# A nanobody against the methyltransferase RsmD

The target is the 16S rRNA methyltransferase RsmD from Comamonadaceae: MGRTTLPLHSLLAQHTPQAQPNARAKHNRAPQTAASHSLQPAGAVRIIGGQWKRRKLPIAAISSTACLRPTPDRVRETLFNWLGQNLTGWHCMDVCAGTGALGFEAASRGAASVLLFEKHPTLAAQLHANKTLLQASAIHIQTGDGLAAMQQLAQRQPHSINAIFLDPPFNANWYNQALQAAELLLHPQGFCYLEAPHEWAQDELAAAGWQRLRHLKAGAVHAHLLQPLPEPAP

The starting nanobody: QVQLVESGGGLVRTGGSLRLSCAASGSINSNYIFKWYRQAPGLQREWIATITGEDIKSYASSVEGRFTGSRENEETVYLYLNNLEPEDTAVYYCEVFRFESLESYWGQGTQVTVSS

The predicted pose of the binder on its target:
Amino acid sequence: MGRTTLPLHSLLAQHTPQAQPNARAKHNRAPQTAASHSLQPAGAVRIIGGQWKRRKLPIAAISSTACLRPTPDRVRETLFNWLGQNLTGWHCMDVCAGTGALGFEAASRGAASVLLFEKHPTLAAQLHANKTLLQASAIHIQTGDGLAAMQQLAQRQPHSINAIFLDPPFNANWYNQALQAAELLLHPQGFCYLEAPHEWAQDELAAAGWQRLRHLKAGAVHAHLLQPLPEPAP
Amino acid sequence: QVQLVESGGGLVRTGGSLRLSCAASGSINSNYIFKWYRQAPGLQREWIATITGEDIKSYASSVEGRFTGSRENEETVYLYLNNLEPEDTAVYYCEVFRFESLESYWGQGTQVTVSS
């Protein structure tokens, strides 16, 4: 086992994310400067394009056992080059928002609304603070389980969303459930962004109802842009 | 509170055309998502079209190329039904969905009947 980290143990099949086994090394702890006594921002995420280009959004520091890393700038830049510079009129969902890097970027590029889900109360509080900081009226934050919300919404509101961002904690069963719900929820010309620890090949995605439009490997992360396959005509 | 009224249904021959309308009243704006569904007798309700904003329109494969949606203004959408076939016979429903609050509203439907 080379490096040991979080939260992840059983190795994923090659089509699905790995929920990790953990070693005991912890490196993204509370700030190391003397005199820090409360949660400090662990850093910032930079908005790359749109109306808030170059704005930096604080990200919350959370415990050293649960490291939060935003999608790297280059991966986010690539994703939004794939989607386009202007998302005017789009309704988007950031299912595991984390720092909100993807959701805030979409709103910066003109999305009409972006619904962000985040389970962790400290992260959710930071999302609200960042919404206030930017006066981001298009951002809507719900504390809770984004997968469960997406599944419930897909049953009642099919084909209503332009883009869904899937950057979840690693669990093989999570990806399959999320892709199934996302396929129902998206417009046929809508897009799903999937971030995973393994490449999802086109034949695997096709079996799940998806066309892979783009793929990028960046370090240990695979970024995919997906679109629903057309349903066959009767 | 939003109320929806569909209209424009009727009896038409195979190959004919109709225009359905969905008029919303109450507190509504351009960010509301309009959707069209239909339900043939004895079948489950089927999604057929979504209209988001002025330029974003999506259709079920069963109607793509024959049906066209448009948005007149914040409160009114149309569905143009062309090259109608007997299999298109159904009650057609409009839904308005407000994404930021996850609320939806439904009309009572308008009957479309396509005869041979």

The site spans target strands bearing H91, M93, L115 and H140, a helix bearing L153, and loops around Q157–N162 and H187–Q189. Numbering is sequential along each chain, with no antibody scheme. Every structure and effect here comes from computation, not measurement. Each mutant is made from the best design so far and compared with it.

## CDR2 and CDR3 side chains

True or false: S58L would cost the binder some of its predicted binding.

Result: True, much is lost. In CDR2, S58 hydrogen-bonds to target H187 and Q189, and the mutant has no reliable pose. Leucine's bulk and lack of a hydroxyl probably suit this polar spot poorly.

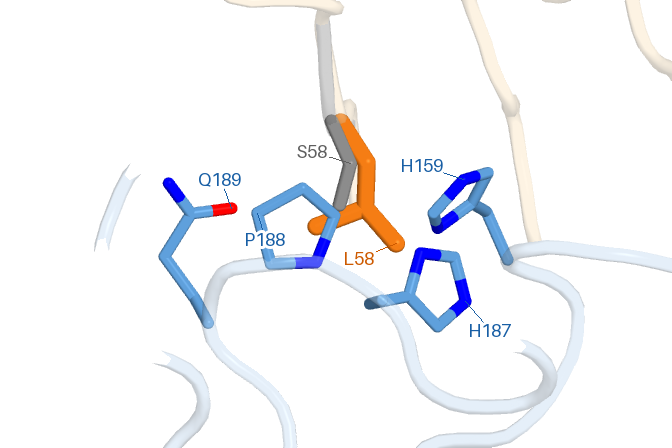
S58L overlaid on the earlier pose near target H187 and Q189, with the old side chain gray, the new orange and the target blue. These views use one predicted model apiece and draw its polar contacts as dashes; the discussion ignores those that don't recur across predictions.

Does S58Y + F99V disrupt association with the target?

Result: Yes, severely, in the prediction, and the placement becomes uncertain. Tyrosine may crowd target H187, while valine may be too short for CDR3's patch of target H91, C92, M93, L115 and I161. Neither edit is isolated.

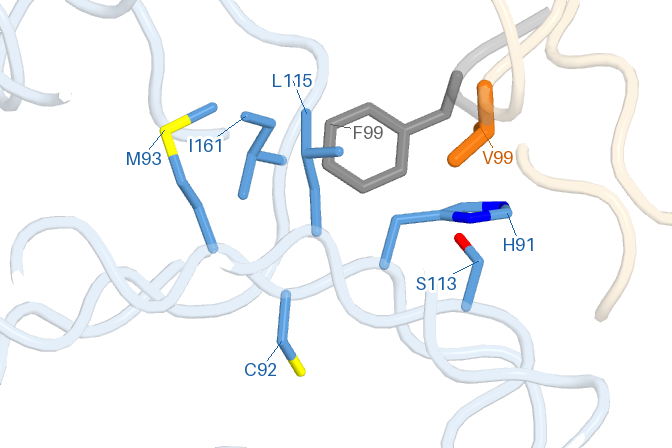
F99V overlaid near target H91, M93 and I161.

What does I56R do to affinity?

Result: It sharply reduces predicted affinity, leaving no dependable pose. CDR2's I56 only grazes target T88–W90, N162 and H187, so lost contacts explain little. A long, charged side chain may not fit.

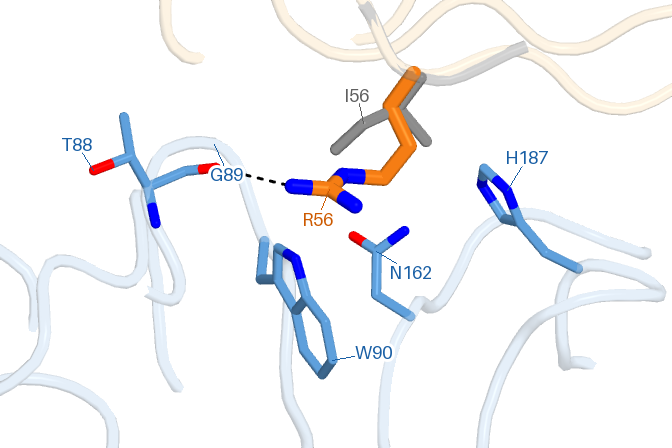
I56R near target W90, N162 and H187.

Is F99Y a gain-of-affinity substitution?

Result: No, predicted affinity falls steeply and the model cannot settle on a pose. F99 rests against the greasy target M93, L115 and I161, where an added hydroxyl may be costly to bury.

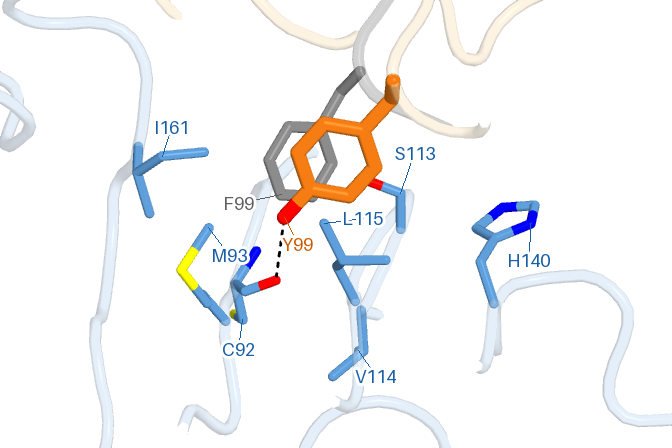
F99Y near target M93, L115 and I161.

Is E100P harmful or helpful?

Result: Helpful, by prediction, and it is carried forward. Both residues touch target H140, while the neighboring F99 trades target C92 and M93 for L153. Proline restricts the backbone and may hold CDR3 in a useful shape.

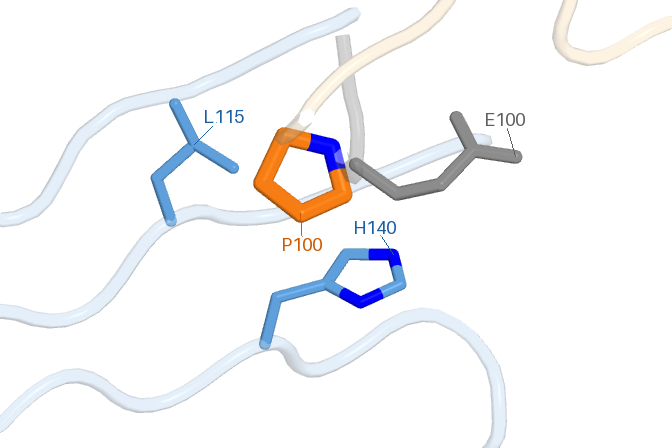
E100P beside target L115 and H140.

## CDR1 and CDR2 around target H91

True or false: Y32D + T52F + G53S would weaken binding.

Result: False; predicted binding improves and all three edits stay. T52 hydrogen-bonded to target H187, whereas F52 lies against target H91, S160, I161, N162 and H187. The pose shifts, adding hydrogen bonds from the binder's N31 backbone to target H91 and from K35 to target S160. Positions 32 and 53 make no lasting contact, so the ring is a plausible but unproven cause.

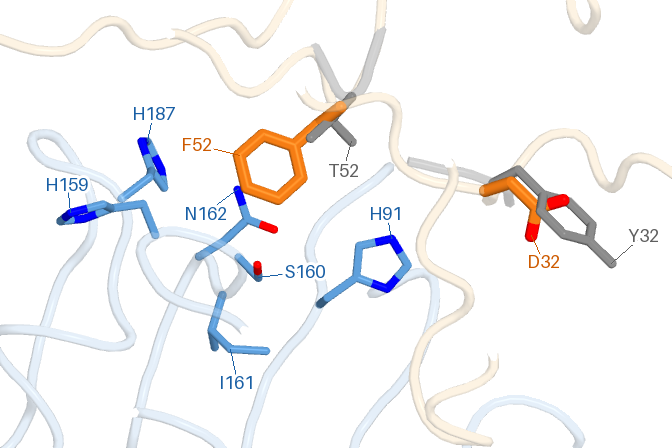
T52F and Y32D in the new pose, with target H91, I161 and H187.

Does I33L disrupt association?

Result: Yes, modelled association weakens. In CDR1, leucine keeps target H91 and adds S160, but the binder's F99 loses target C92, M93 and S113. The different branching may nudge that ring out of place.

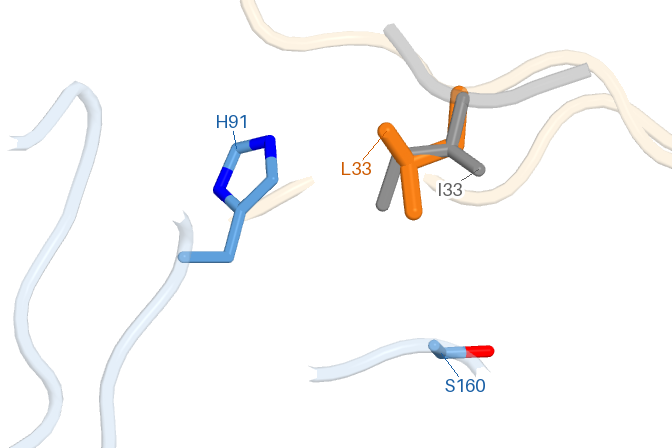
I33L beside target H91 and S160.

## Along CDR3

Forgive the basic question, but what does N31D + E95S + F99M do to affinity?

Result: Predicted affinity drops greatly. Position 31 loses its backbone hydrogen bond to target H91, and position 95 its hydrogen bond to target Q157. Methionine at 99 retains only target L115 and I161. Any of these losses could matter.

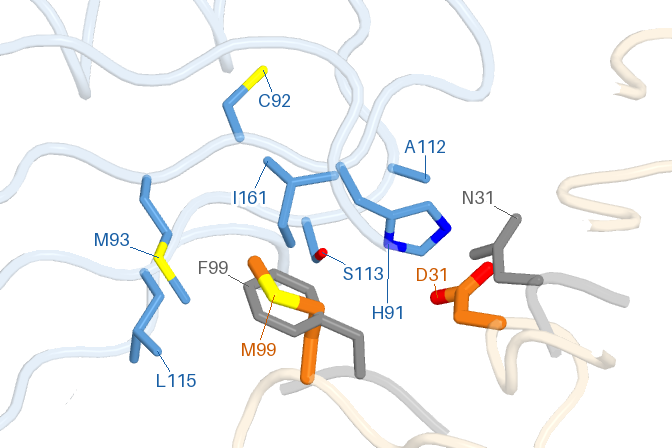
F99M and N31D with target H91, A112, L115 and I161.

Is P100F a gain-of-affinity substitution?

Result: No, computed affinity is far lower. Phenylalanine keeps target H140 but swaps L115 for S113. That modest exchange hardly explains the drop; losing proline's rigidity might.

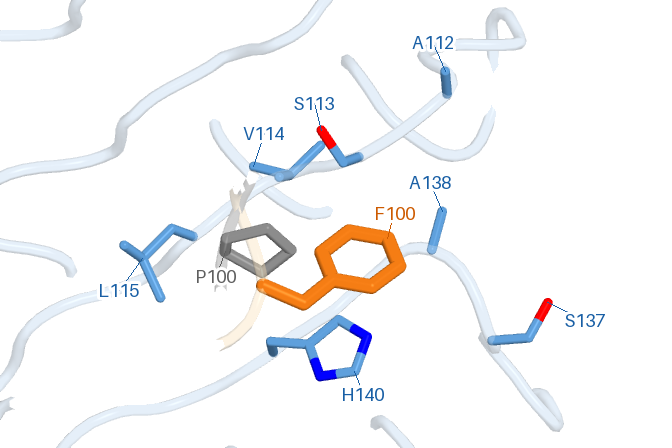
P100F near target S113, L115 and H140.

Is P100E harmful or helpful?

Result: Very harmful, the model suggests. Restoring glutamate where proline touches target L115 and H140 leaves no trustworthy pose, again consistent with a loop that benefits from restraint.

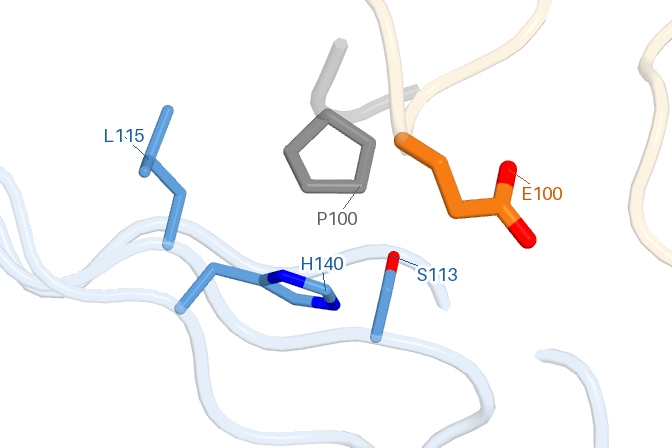
P100E overlaid near target L115 and H140.

True or false: F99L would cost the binder some binding.

Result: True, the predicted loss is large. The pose moves, and leucine touches only target H91, giving up C92, M93, S113, L115 and I161. Hydrophobicity alone seems insufficient without the broad, flat ring.

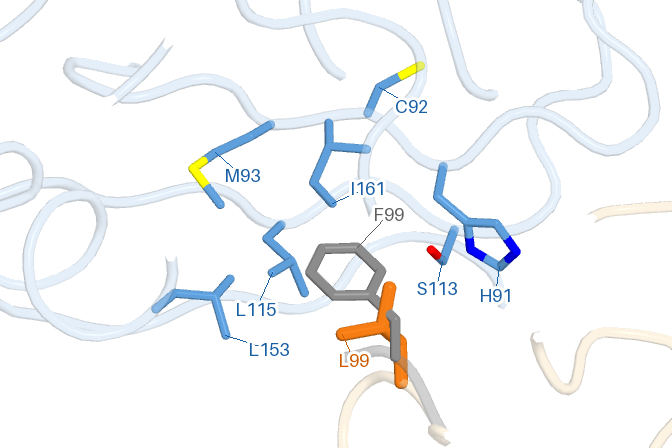
F99L with target H91, M93, L115 and I161.

Does F97Y disrupt association?

Result: Yes, predicted association suffers badly, with no convincing pose. F97 lies against target Q157 and S160. Although these neighbors are polar, there may be no room for a hydroxyl.

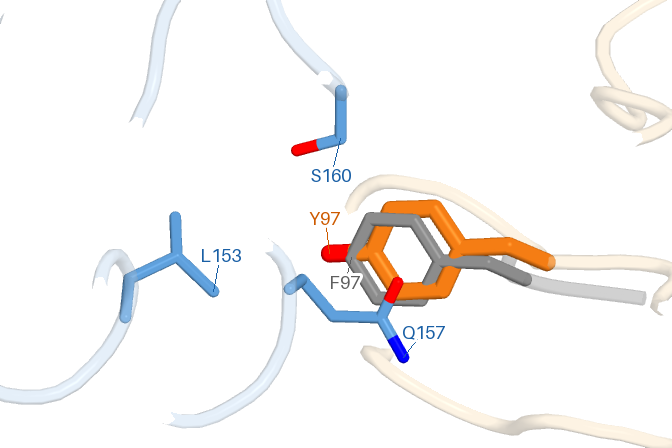
F97Y near target L153, Q157 and S160.

What does F97H + P100L + L102P do to affinity?

Result: It lowers predicted affinity drastically, and the docking is uncertain. The edits alter residues touching target Q157 and S160, L115 and H140, and L153, respectively. Moving the proline could also reshape CDR3, but the causes cannot be separated.

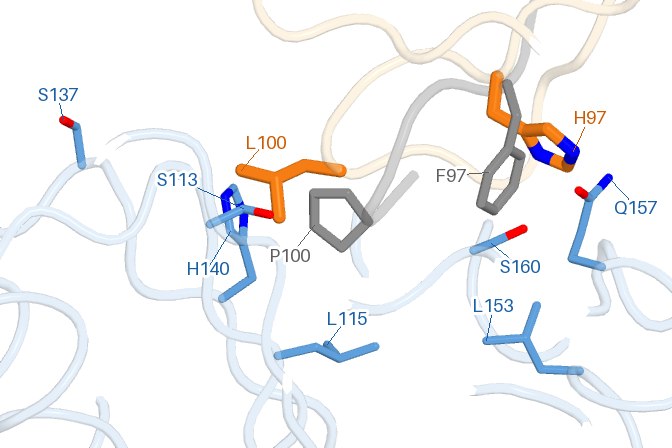
P100L and F97H overlaid near target L115, H140 and Q157.

Is S58H + E95Q + F99Q a gain-of-affinity combination?

Result: No, expected affinity is much lower and no firm pose emerges. The mutant adds bulk by target H187, neutralizes the partner of target Q157 and puts an amide at the hydrophobic patch. Each could contribute.

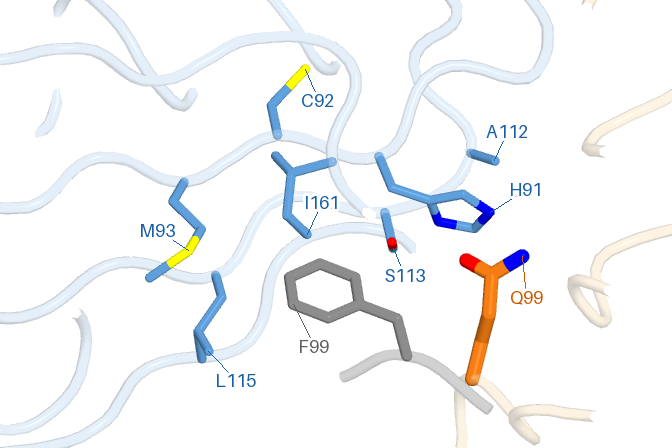
F99Q overlaid near target M93, L115 and I161.

Is F99Y harmful or helpful now that F52 and P100 are present?

Result: Strongly harmful in the prediction, again without a reliable pose. The patch around target M93, L115 and I161 apparently rejects the hydroxyl in both backgrounds.

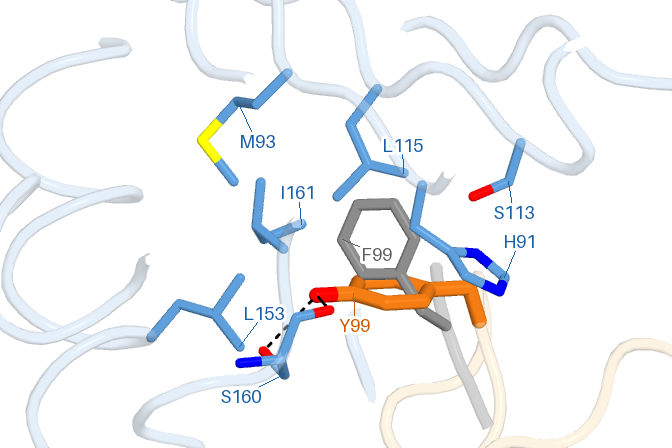
F99Y with target H91, M93, L115 and I161.

## Across the three loops

True or false: F52H + I56L + P100E would weaken binding.

Result: True, predicted binding declines. H52 hydrogen-bonds to target H91 and H187 but loses S160, I161 and N162. L56 settles against target G89 and W90. E100 loses target L115 while its backbone bonds to target Q142. The decline is milder than with P100E alone, so the CDR2 edits may partly compensate.

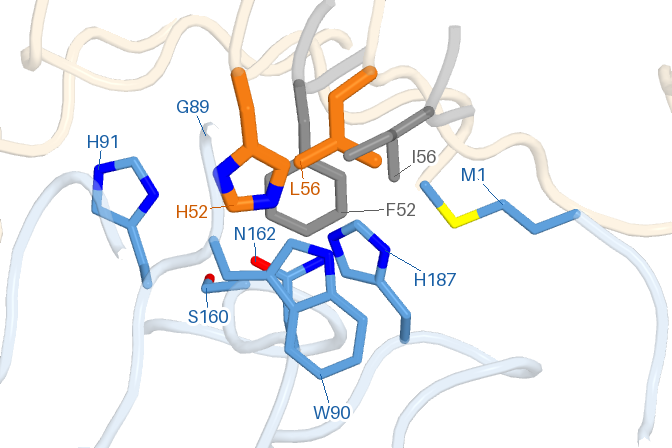
F52H and I56L near target W90, H91 and H187.

Does F34M + S101T disrupt association?

Result: No, predicted association improves, and both edits are kept. Neither position, in CDR1 and CDR3 respectively, touches the target consistently before or after. Target S113 passes from the binder's F99 to P100, but the contacts do not explain the gain.

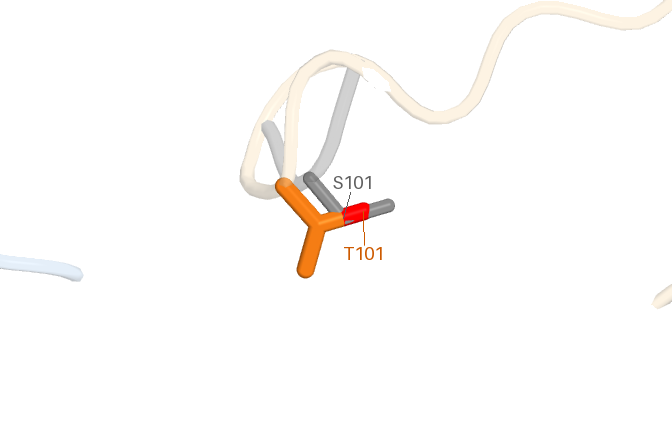
S101T, with no target residue close enough to draw.

## What the target asks of a binder

The best design overall carries Y32D + F34M + T52F + G53S + E100P + S101T. It is predicted to bind far better than the start, with a confidently modelled interface.

Its sequence: QVQLVESGGGLVRTGGSLRLSCAASGSINSNDIMKWYRQAPGLQREWIATIFSEDIKSYASSVEGRFTGSRENEETVYLYLNNLEPEDTAVYYCEVFRFPTLESYWGQGTQVTVSS

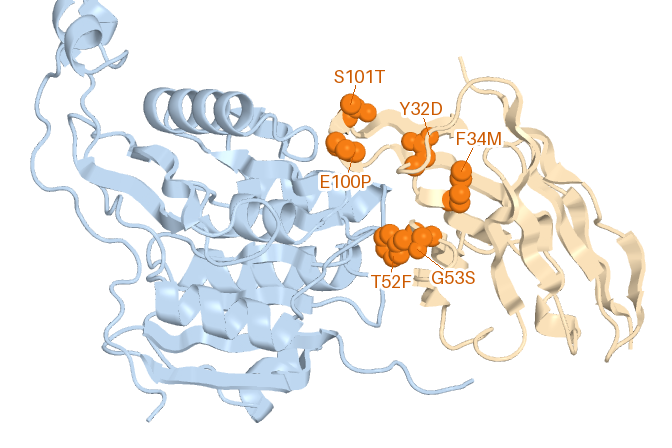
The final complex, with the target pale blue, the binder pale orange and the changed side chains as orange spheres.

The predictions favor phenylalanine at binder position 99, against target H91, M93, L115 and I161, and at 97, against target Q157 and S160. They favor proline at 100 beside target H140, isoleucine at 33 beside target H91, and a small serine at 58 for target H187 and Q189. Phenylalanine at 52 also looks useful, though it was never changed alone.

The binder's K35 and E95 supply hydrogen bonds to target Q157, W47 and T50 meet target H159, and L102 covers target L153. None of these was tested singly.

The predictions argue against tyrosine at 97 or 99, leucine at 33, 58 or 99, arginine at 56, and glutamate or phenylalanine at 100. Even chemically similar replacements can fit this surface poorly.